# Designing a minibinder against a Caudoviricetes protein

The target is a nucleotide modification associated domain-containing protein from Caudoviricetes, the tailed phages. The sequence used may represent just one domain of it.

Target sequence: MNDAQKHEKIIEEIHDMFIKKNADYGNSFEKSLDEWGLIVSAMRVQEKLDRVKTSLKHELKVKDESVEDSFLDIANYAIMTVMWLRKEKEKKEESMTYEEYEANLDKKATDERILWK

The binder is a helical miniprotein of 77 residues.

Starting design: HLDLSEEELSALLKKVQEEEPTSEEEAQAITEEVLTEVAKENGMDVEDPDLKEYIKSQAKDFAKILIEWLEAIKENQ

Structure prediction before any mutation:
Amino acid sequence: MNDAQKHEKIIEEIHDMFIKKNADYGNSFEKSLDEWGLIVSAMRVQEKLDRVKTSLKHELKVKDESVEDSFLDIANYAIMTVMWLRKEKEKKEESMTYEEYEANLDKKATDERILWK
Amino acid sequence: HLDLSEEELSALLKKVQEEEPTSEEEAQAITEEVLTEVAKENGMDVEDPDLKEYIKSQAKDFAKILIEWLEAIKENQ
Repeated sequence: MNDAQKHEKIIEEIHDMFIKKNADYGNSFEKSLDEWGLIVSAMRVQEKLDRVKTSLKHELKVKDESVEDSFLDIANYAIMTVMWLRKEKEKKEESMTYEEYEANLDKKATDERILWK
Repeated sequence: HLDLSEEELSALLKKVQEEEPTSEEEAQAITEEVLTEVAKENGMDVEDPDLKEYIKSQAKDFAKILIEWLEAIKENQ
């Protein structure tokens, strides 16, 4: 299996994780993003990075959660965050007047309101 | 044991919004207070030394990240 095929297979695993978690938990992450903004994503990613840091310090290979699992969670959070950012951009564009839309064409999608509500 | 519950994260962000901490020391104190209160509300023994050490360690780690993000947001306002 080449690198492109390996990458694609991991993407499929992440998609399956998303489907399962969404069915089990009702997309609580999106609800938190809607309420608080992008800081939620930063905190959740940091939690997983701290778990990786702990695993490296202790070298406990038999823990319930692995370094791989932590990075899979980070990747899923990142994808869900992009999904949320695109949803927020679409909402903003739908609510704009034509003149406001033209004035904002060069702006980034990540203004302060998206980062922290 | 490292991950904040949804209850903990929500309570933390609400208190941060209200108190607007500007230093790691302030952010750590707020986080310790929130985590202790949530633990108490969930029937945990908040006088347990292992729980106190866990809360202090977790609060220290999150205070650094929280302040960095709050500062970045304020510089763009």

The site is a helical surface running roughly from the target's S28 to K57. It combines hydrophobic residues (W36, I39, V40, A42, M43) with charged ones (R44, E47, K48, D50, R51, K53). The binder meets it with its N-terminal loop and helices 1 and 3.

All structures and binding outcomes here are computed predictions, not measurements. Each candidate is made from the best design so far, called the reference, and compared with it.

## 1. L9->H

With L9->H, the candidate scores level with the reference, which stays. The binder's leucine rests against the target's M43. Histidine keeps that contact, reaches R44 and hydrogen-bonds to E47, but other contacts fade, including the one between binder L13 and target I39. Gains and losses may cancel.

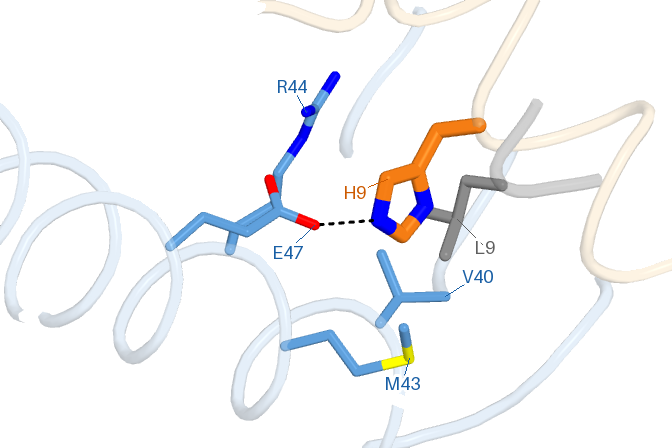
L9->H beside the target's V40, M43, R44 and E47, with the old side chain gray, the new one orange and target residues blue. In every panel, a dashed line is a polar contact in that particular model; the text follows the consensus of the predictions, so the two can differ.

## 2. L70->I

L70->I leaves the score essentially unchanged and is not kept. This helix 3 leucine only grazes the target's W116, and isoleucine has no lasting target contact, so there is probably little at stake.

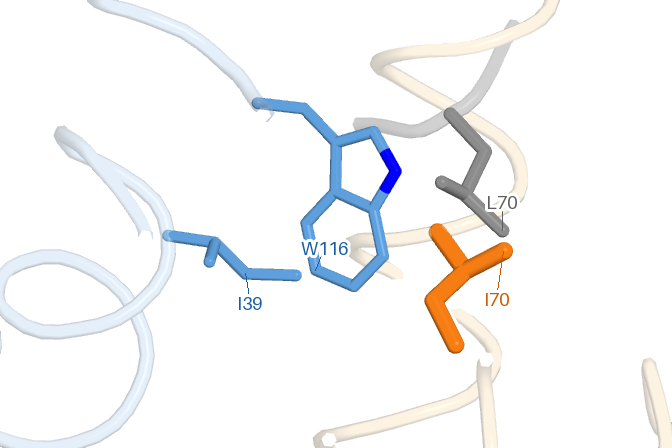
L70->I with the target's I39 and W116.

## 3. L13->K, I65->Q, N76->H

Together, L13->K, I65->Q and N76->H score below the reference. The model cannot place this binder reliably, so only the old contacts are informative. Binder L13 lies against the target's W36, I39 and W116, and binder I65 against Q46, while N76 makes no stable contact. Making two hydrophobic interface residues polar is a plausible cause, though no mutation is isolated.

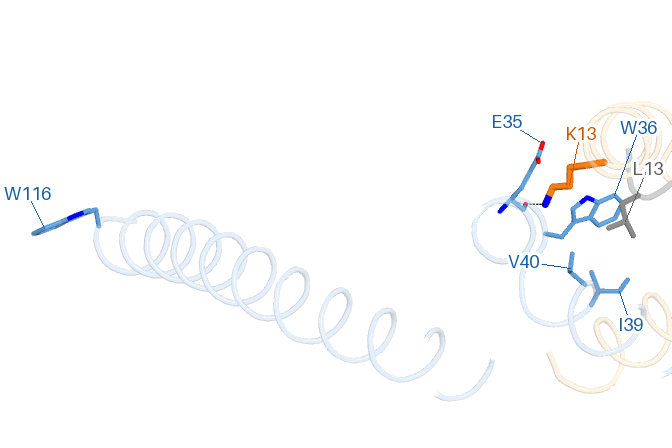
L13->K among the target's E35, W36, I39, V40 and W116.

## 4. E6->A

The E6->A candidate ties with the reference and is set aside. In helix 1, glutamate hydrogen-bonds to the target's S32 and forms a salt bridge with R44. Alanine can do neither, which suggests that these attractive-looking bonds contribute little overall.

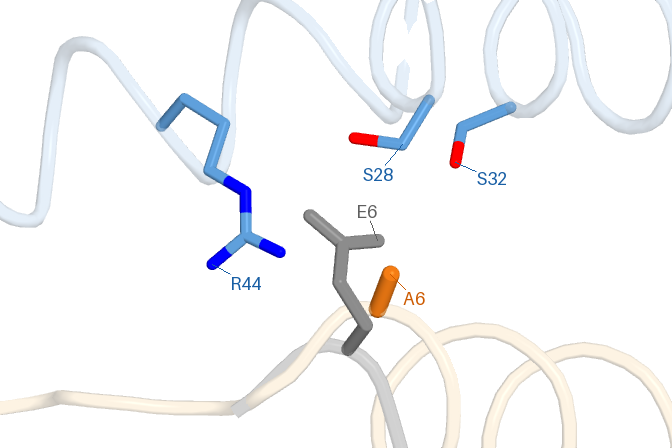
E6->A near the target's S28, S32 and R44.

## 5. E6->L, L13->A, D61->Y

Combining E6->L, L13->A and D61->Y drops the score below the reference, and the binding position becomes uncertain. Since the binder's E6 was dispensable in candidate 4, suspicion falls on shrinking L13 beside the target's W36 and I39. Either of the bulky replacements could also contribute.

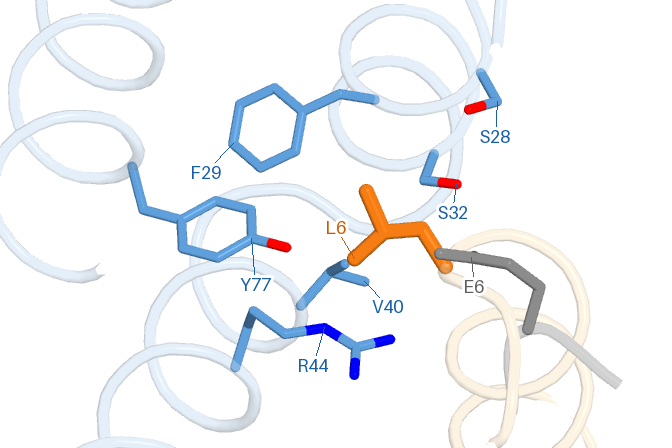
E6->L with the target's S28, F29, S32 and R44.

## 6. D61->E, F62->M, L66->S

D61->E, F62->M and L66->S, all in helix 3, score above the reference, and this candidate replaces it. The binder's D61 sat near the target's D50, a like charge. The longer glutamate instead contacts Q46 and forms a salt bridge with K53. M62 keeps phenylalanine's contact with the target's M43 but not with E47, and position 66 remains marginal.

The binder also shifts, with L13 and I73 leaving the target's W116. Relief of repulsion may help, but the credit belongs to the set.

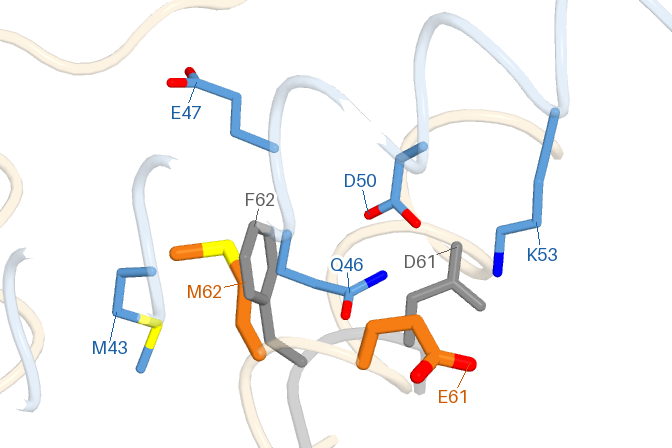
D61->E and F62->M facing the target's M43, Q46, E47, D50 and K53.

## 7. S10->F, K14->P, N76->Q

This candidate carries S10->F, K14->P and N76->Q, and scores far below the reference. No dependable binding arrangement emerges. In the reference, binder S10 hydrogen-bonds to the target's E35 and W36, and binder K14 touches both, while N76 is peripheral. Phenylalanine may crowd this spot, and proline, lacking a backbone NH, may disrupt helix 1.

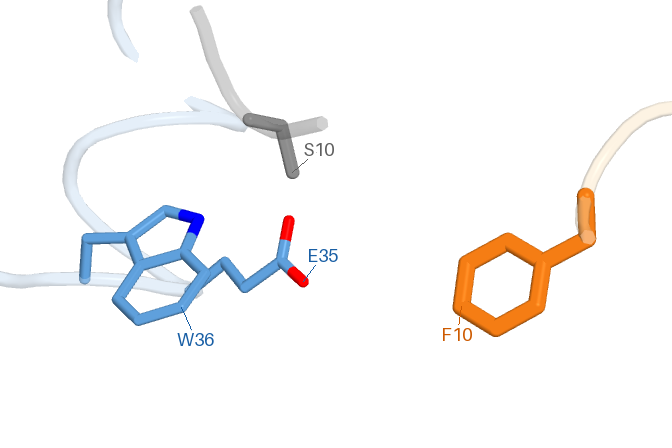
S10->F, laid onto the earlier design's pose, beside the target's E35 and W36.

## 8. Q58->R

On its own, Q58->R lifts the score far above the reference and is carried forward. The helix 3 glutamine hardly reaches the target's E47 and D50. Arginine lies against both and forms a salt bridge with E47: a long, positive side chain suits this acidic pair. The backbone of binder L4 and S5 also gains hydrogen bonds to the target's E47 and R44, respectively, although bonds to E35 are lost.

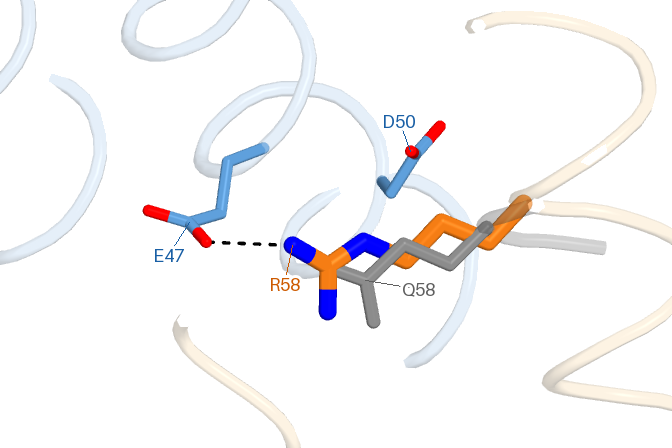
Q58->R next to the target's E47 and D50.

## 9. I65->M

I65->M scores far below the reference. The binder's isoleucine nestles among the target's I39, A42, M43 and Q46. Methionine misses I39, and the salt bridge from binder E61 to target K53 disappears. These modest changes do not fully explain the drop; a compact, branched side chain may fit better than a flexible one.

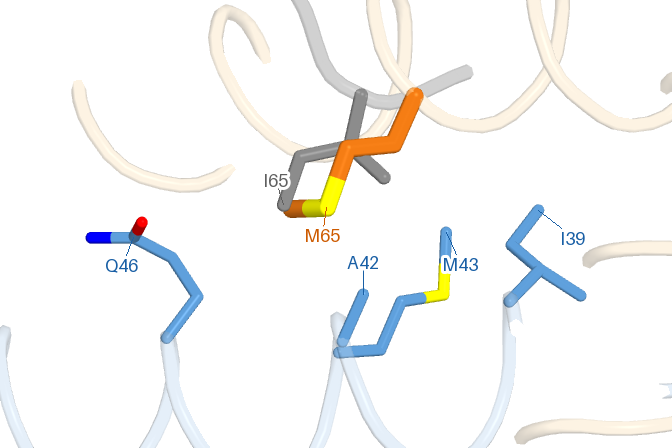
I65->M among the target's I39, A42, M43 and Q46.

## 10. E6->D

Shortening the acid through E6->D makes no real difference to the score, so the reference stands. Aspartate keeps the salt bridge with the target's R44 and hydrogen-bonds to S28 and the F29 backbone instead of S32. The position apparently accepts more than one bonding pattern.

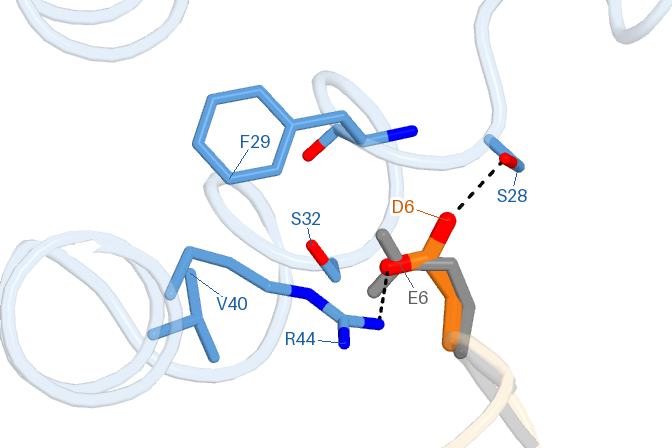
E6->D with the target's S28, F29, S32 and R44.

## 11. L9->K, Q17->H, M62->W

The trio L9->K, Q17->H and M62->W lands far below the reference, with no trustworthy placement. Binder L9 and M62 both cover the target's M43, while Q17 only brushes W36. Lysine would bring charge to a hydrophobic patch near the target's R44, and tryptophan may be too large, but their effects cannot be separated.

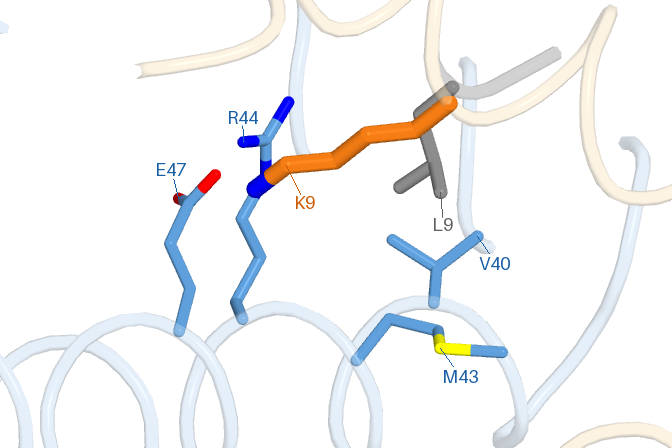
L9->K, laid onto the earlier design's pose, near the target's V40, M43, R44 and E47.

## 12. E6->R

Reversing the charge with E6->R gives a score below the reference. Arginine gives up the target's S28, S32 and R44 and lies against K31, and binder S5 loses its backbone bond to R44. Because alanine was tolerated, the likely problem is a large positive residue near the target's R44, more than the missing salt bridge.

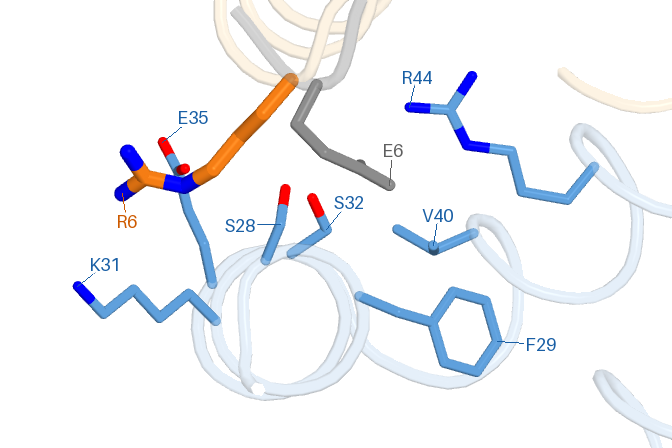
E6->R near the target's S28, K31, S32 and R44.

## 13. E6->S, E61->N, S66->L

With E6->S, E61->N and S66->L, the candidate scores above the reference and takes its place. S6 makes only faint contact where glutamate was bonded. N61 keeps the target's Q46 and trades the K53 salt bridge for a hydrogen bond to D50, to which its neutral amide can donate. The restored L66 now leans on the target's M43, and binder R58 adds a salt bridge with D50. The gain cannot be assigned to one mutation.

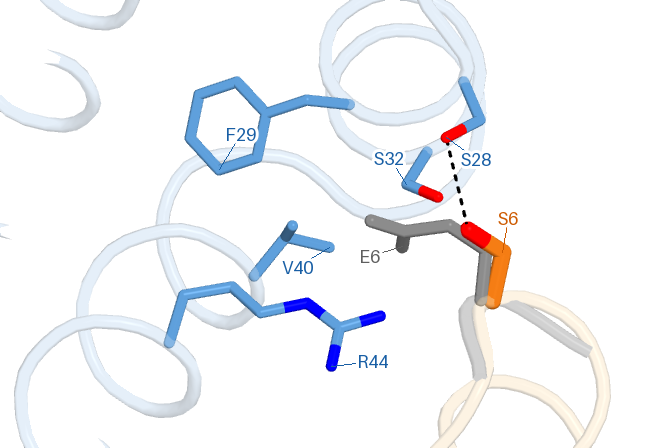
E6->S with the target's S28, S32 and R44.

## 14. H1->N, S6->D, M62->F

H1->N, S6->D and M62->F together score on a par with the reference and are not adopted. N1 hydrogen-bonds to the target's R51, D6 bonds to S28 and R44, and F62 extends from M43 to Q46 and E47. All three add contacts, yet predicted binding does not improve.

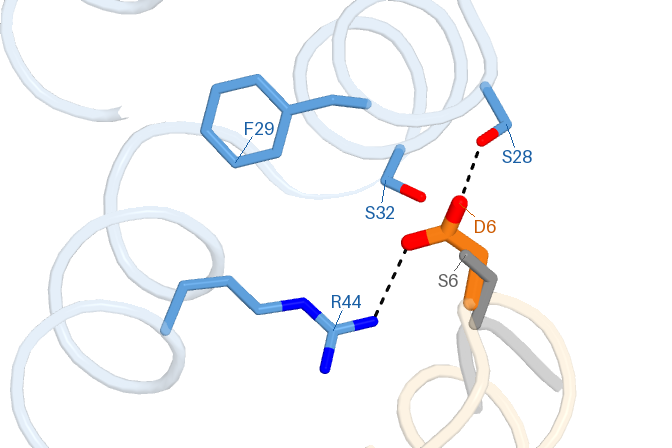
S6->D beside the target's S28, F29, S32 and R44.

## 15. L4->Y, Q17->F, R58->S

The score falls far below the reference with L4->Y, Q17->F and R58->S. In the loop, Y4 gains contacts around the target's M43, R44 and E47 but loses leucine's backbone bond to E47. F17 settles against the target's W36. Serine at 58 cannot maintain the salt bridges to E47 and D50, and candidate 8 makes this the leading suspect.

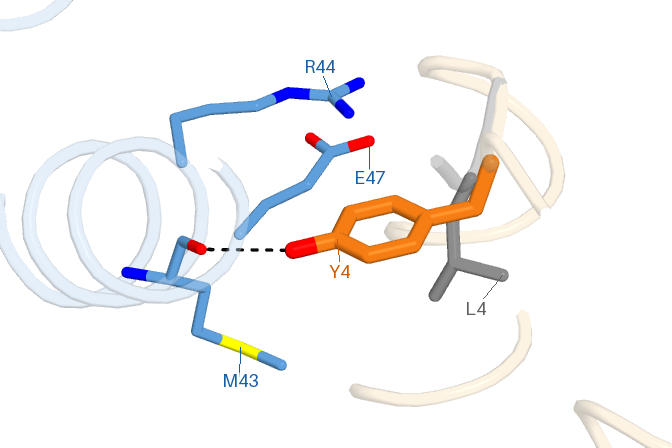
L4->Y with the target's M43, R44 and E47.

## 16. L4->Y, Y54->L, N61->I

Here L4->Y accompanies Y54->L and N61->I, and the candidate scores below the reference. Binder position 54 had little contact to lose. I61 still touches the target's Q46 but cannot hydrogen-bond to D50. As in candidate 15, binder D3 loses its salt bridge with the target's K48, hinting that tyrosine disturbs the loop. The smaller drop fits the retention of R58, without proving its role.

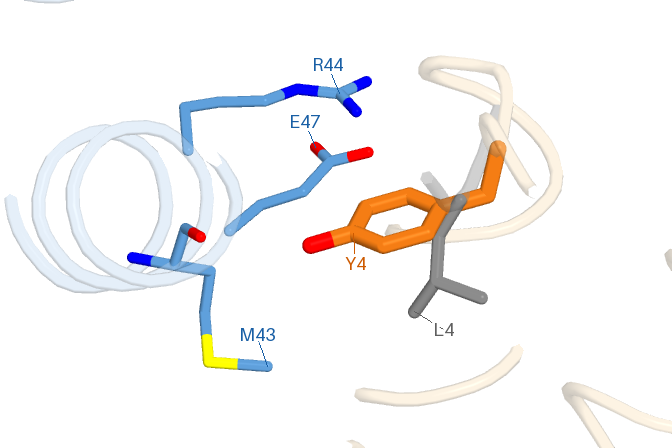
L4->Y near the target's M43, R44 and E47.

## 17. D3->E, L13->I, R58->E

D3->E, L13->I and R58->E put the score far below the reference. The first two are conservative: E3 keeps the salt bridges with the target's K48 and R51, and I13 still meets W36 and I39. E58, however, faces the target's E47 and D50 with a like charge, making repulsion the most likely explanation.

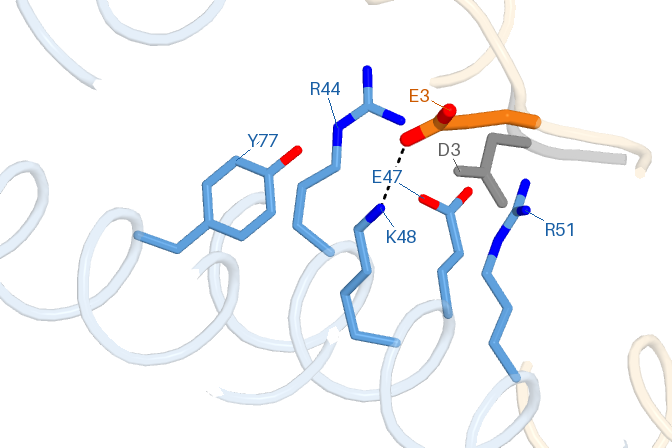
D3->E among the target's R44, E47, K48 and R51.

## 18. L13->D

The single mutation L13->D scores far below the reference. Leucine covers the target's W36 and I39. Aspartate still touches W36 but leaves I39, bonding to S32 and R44 as the binder shifts, and binder D3 loses the target's K48. The new polar bonds apparently cannot replace the hydrophobic fit.

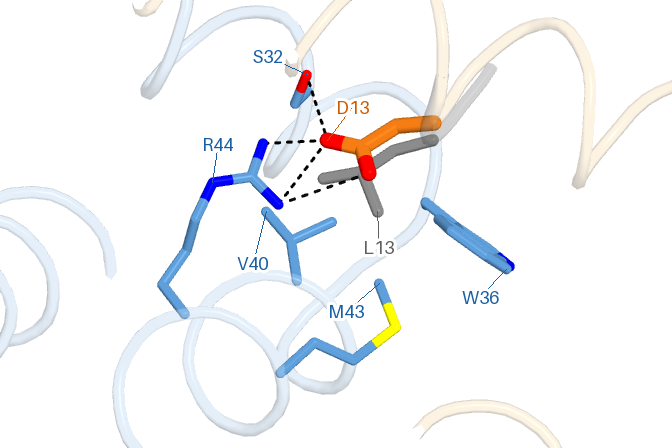
L13->D, with the old binder laid onto the new pose, near the target's S32, W36 and R44.

## The resulting design

Candidate 13 is the best overall. It scores far above the start and has a confidently predicted interface. Its net mutations are E6->S, Q58->R, D61->N and F62->M.

Final design: HLDLSSEELSALLKKVQEEEPTSEEEAQAITEEVLTEVAKENGMDVEDPDLKEYIKSRAKNMAKILIEWLEAIKENQ

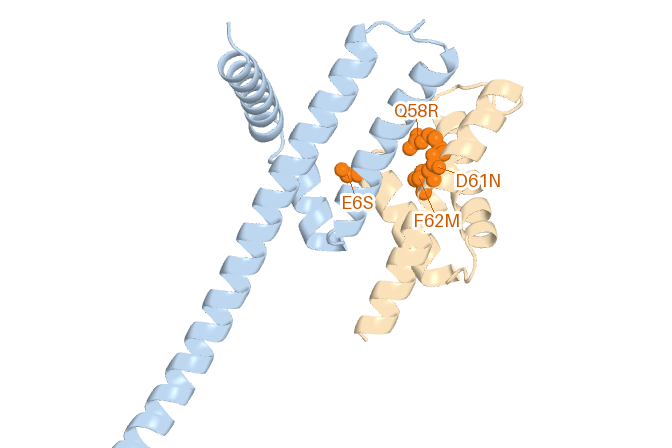
The whole final complex, with the target pale blue, the binder pale orange and side chains that differ from the start as orange spheres.

## What this target wants

The predictions favor a hydrophobic center bordered by complementary charges. Binder L13 covers the target's W36 and I39, and branched I65 fits against A42, M43 and Q46; single mutations support both choices. Binder L9, M62 and L66 surround the target's M43, while S10, K14 and W69 meet W36.

The clearest gain comes from arginine at binder position 58, facing the target's E47 and D50. Asparagine at 61 also suits D50, though it is never tested alone. In the binder's loop, acidic D3 pairs with the target's K48 and R51, and the L4 backbone bonds to R44 and E47. Binder position 6 accepts small or acidic residues.

The predictions disfavor aspartate at binder position 13, methionine at 65 and arginine at 6. Combined mutations also argue against losing the positive charge at 58, tyrosine at 4, and bulk or proline where helix 1 meets the target's W36. Extra peripheral bonds do not by themselves promise stronger predicted binding.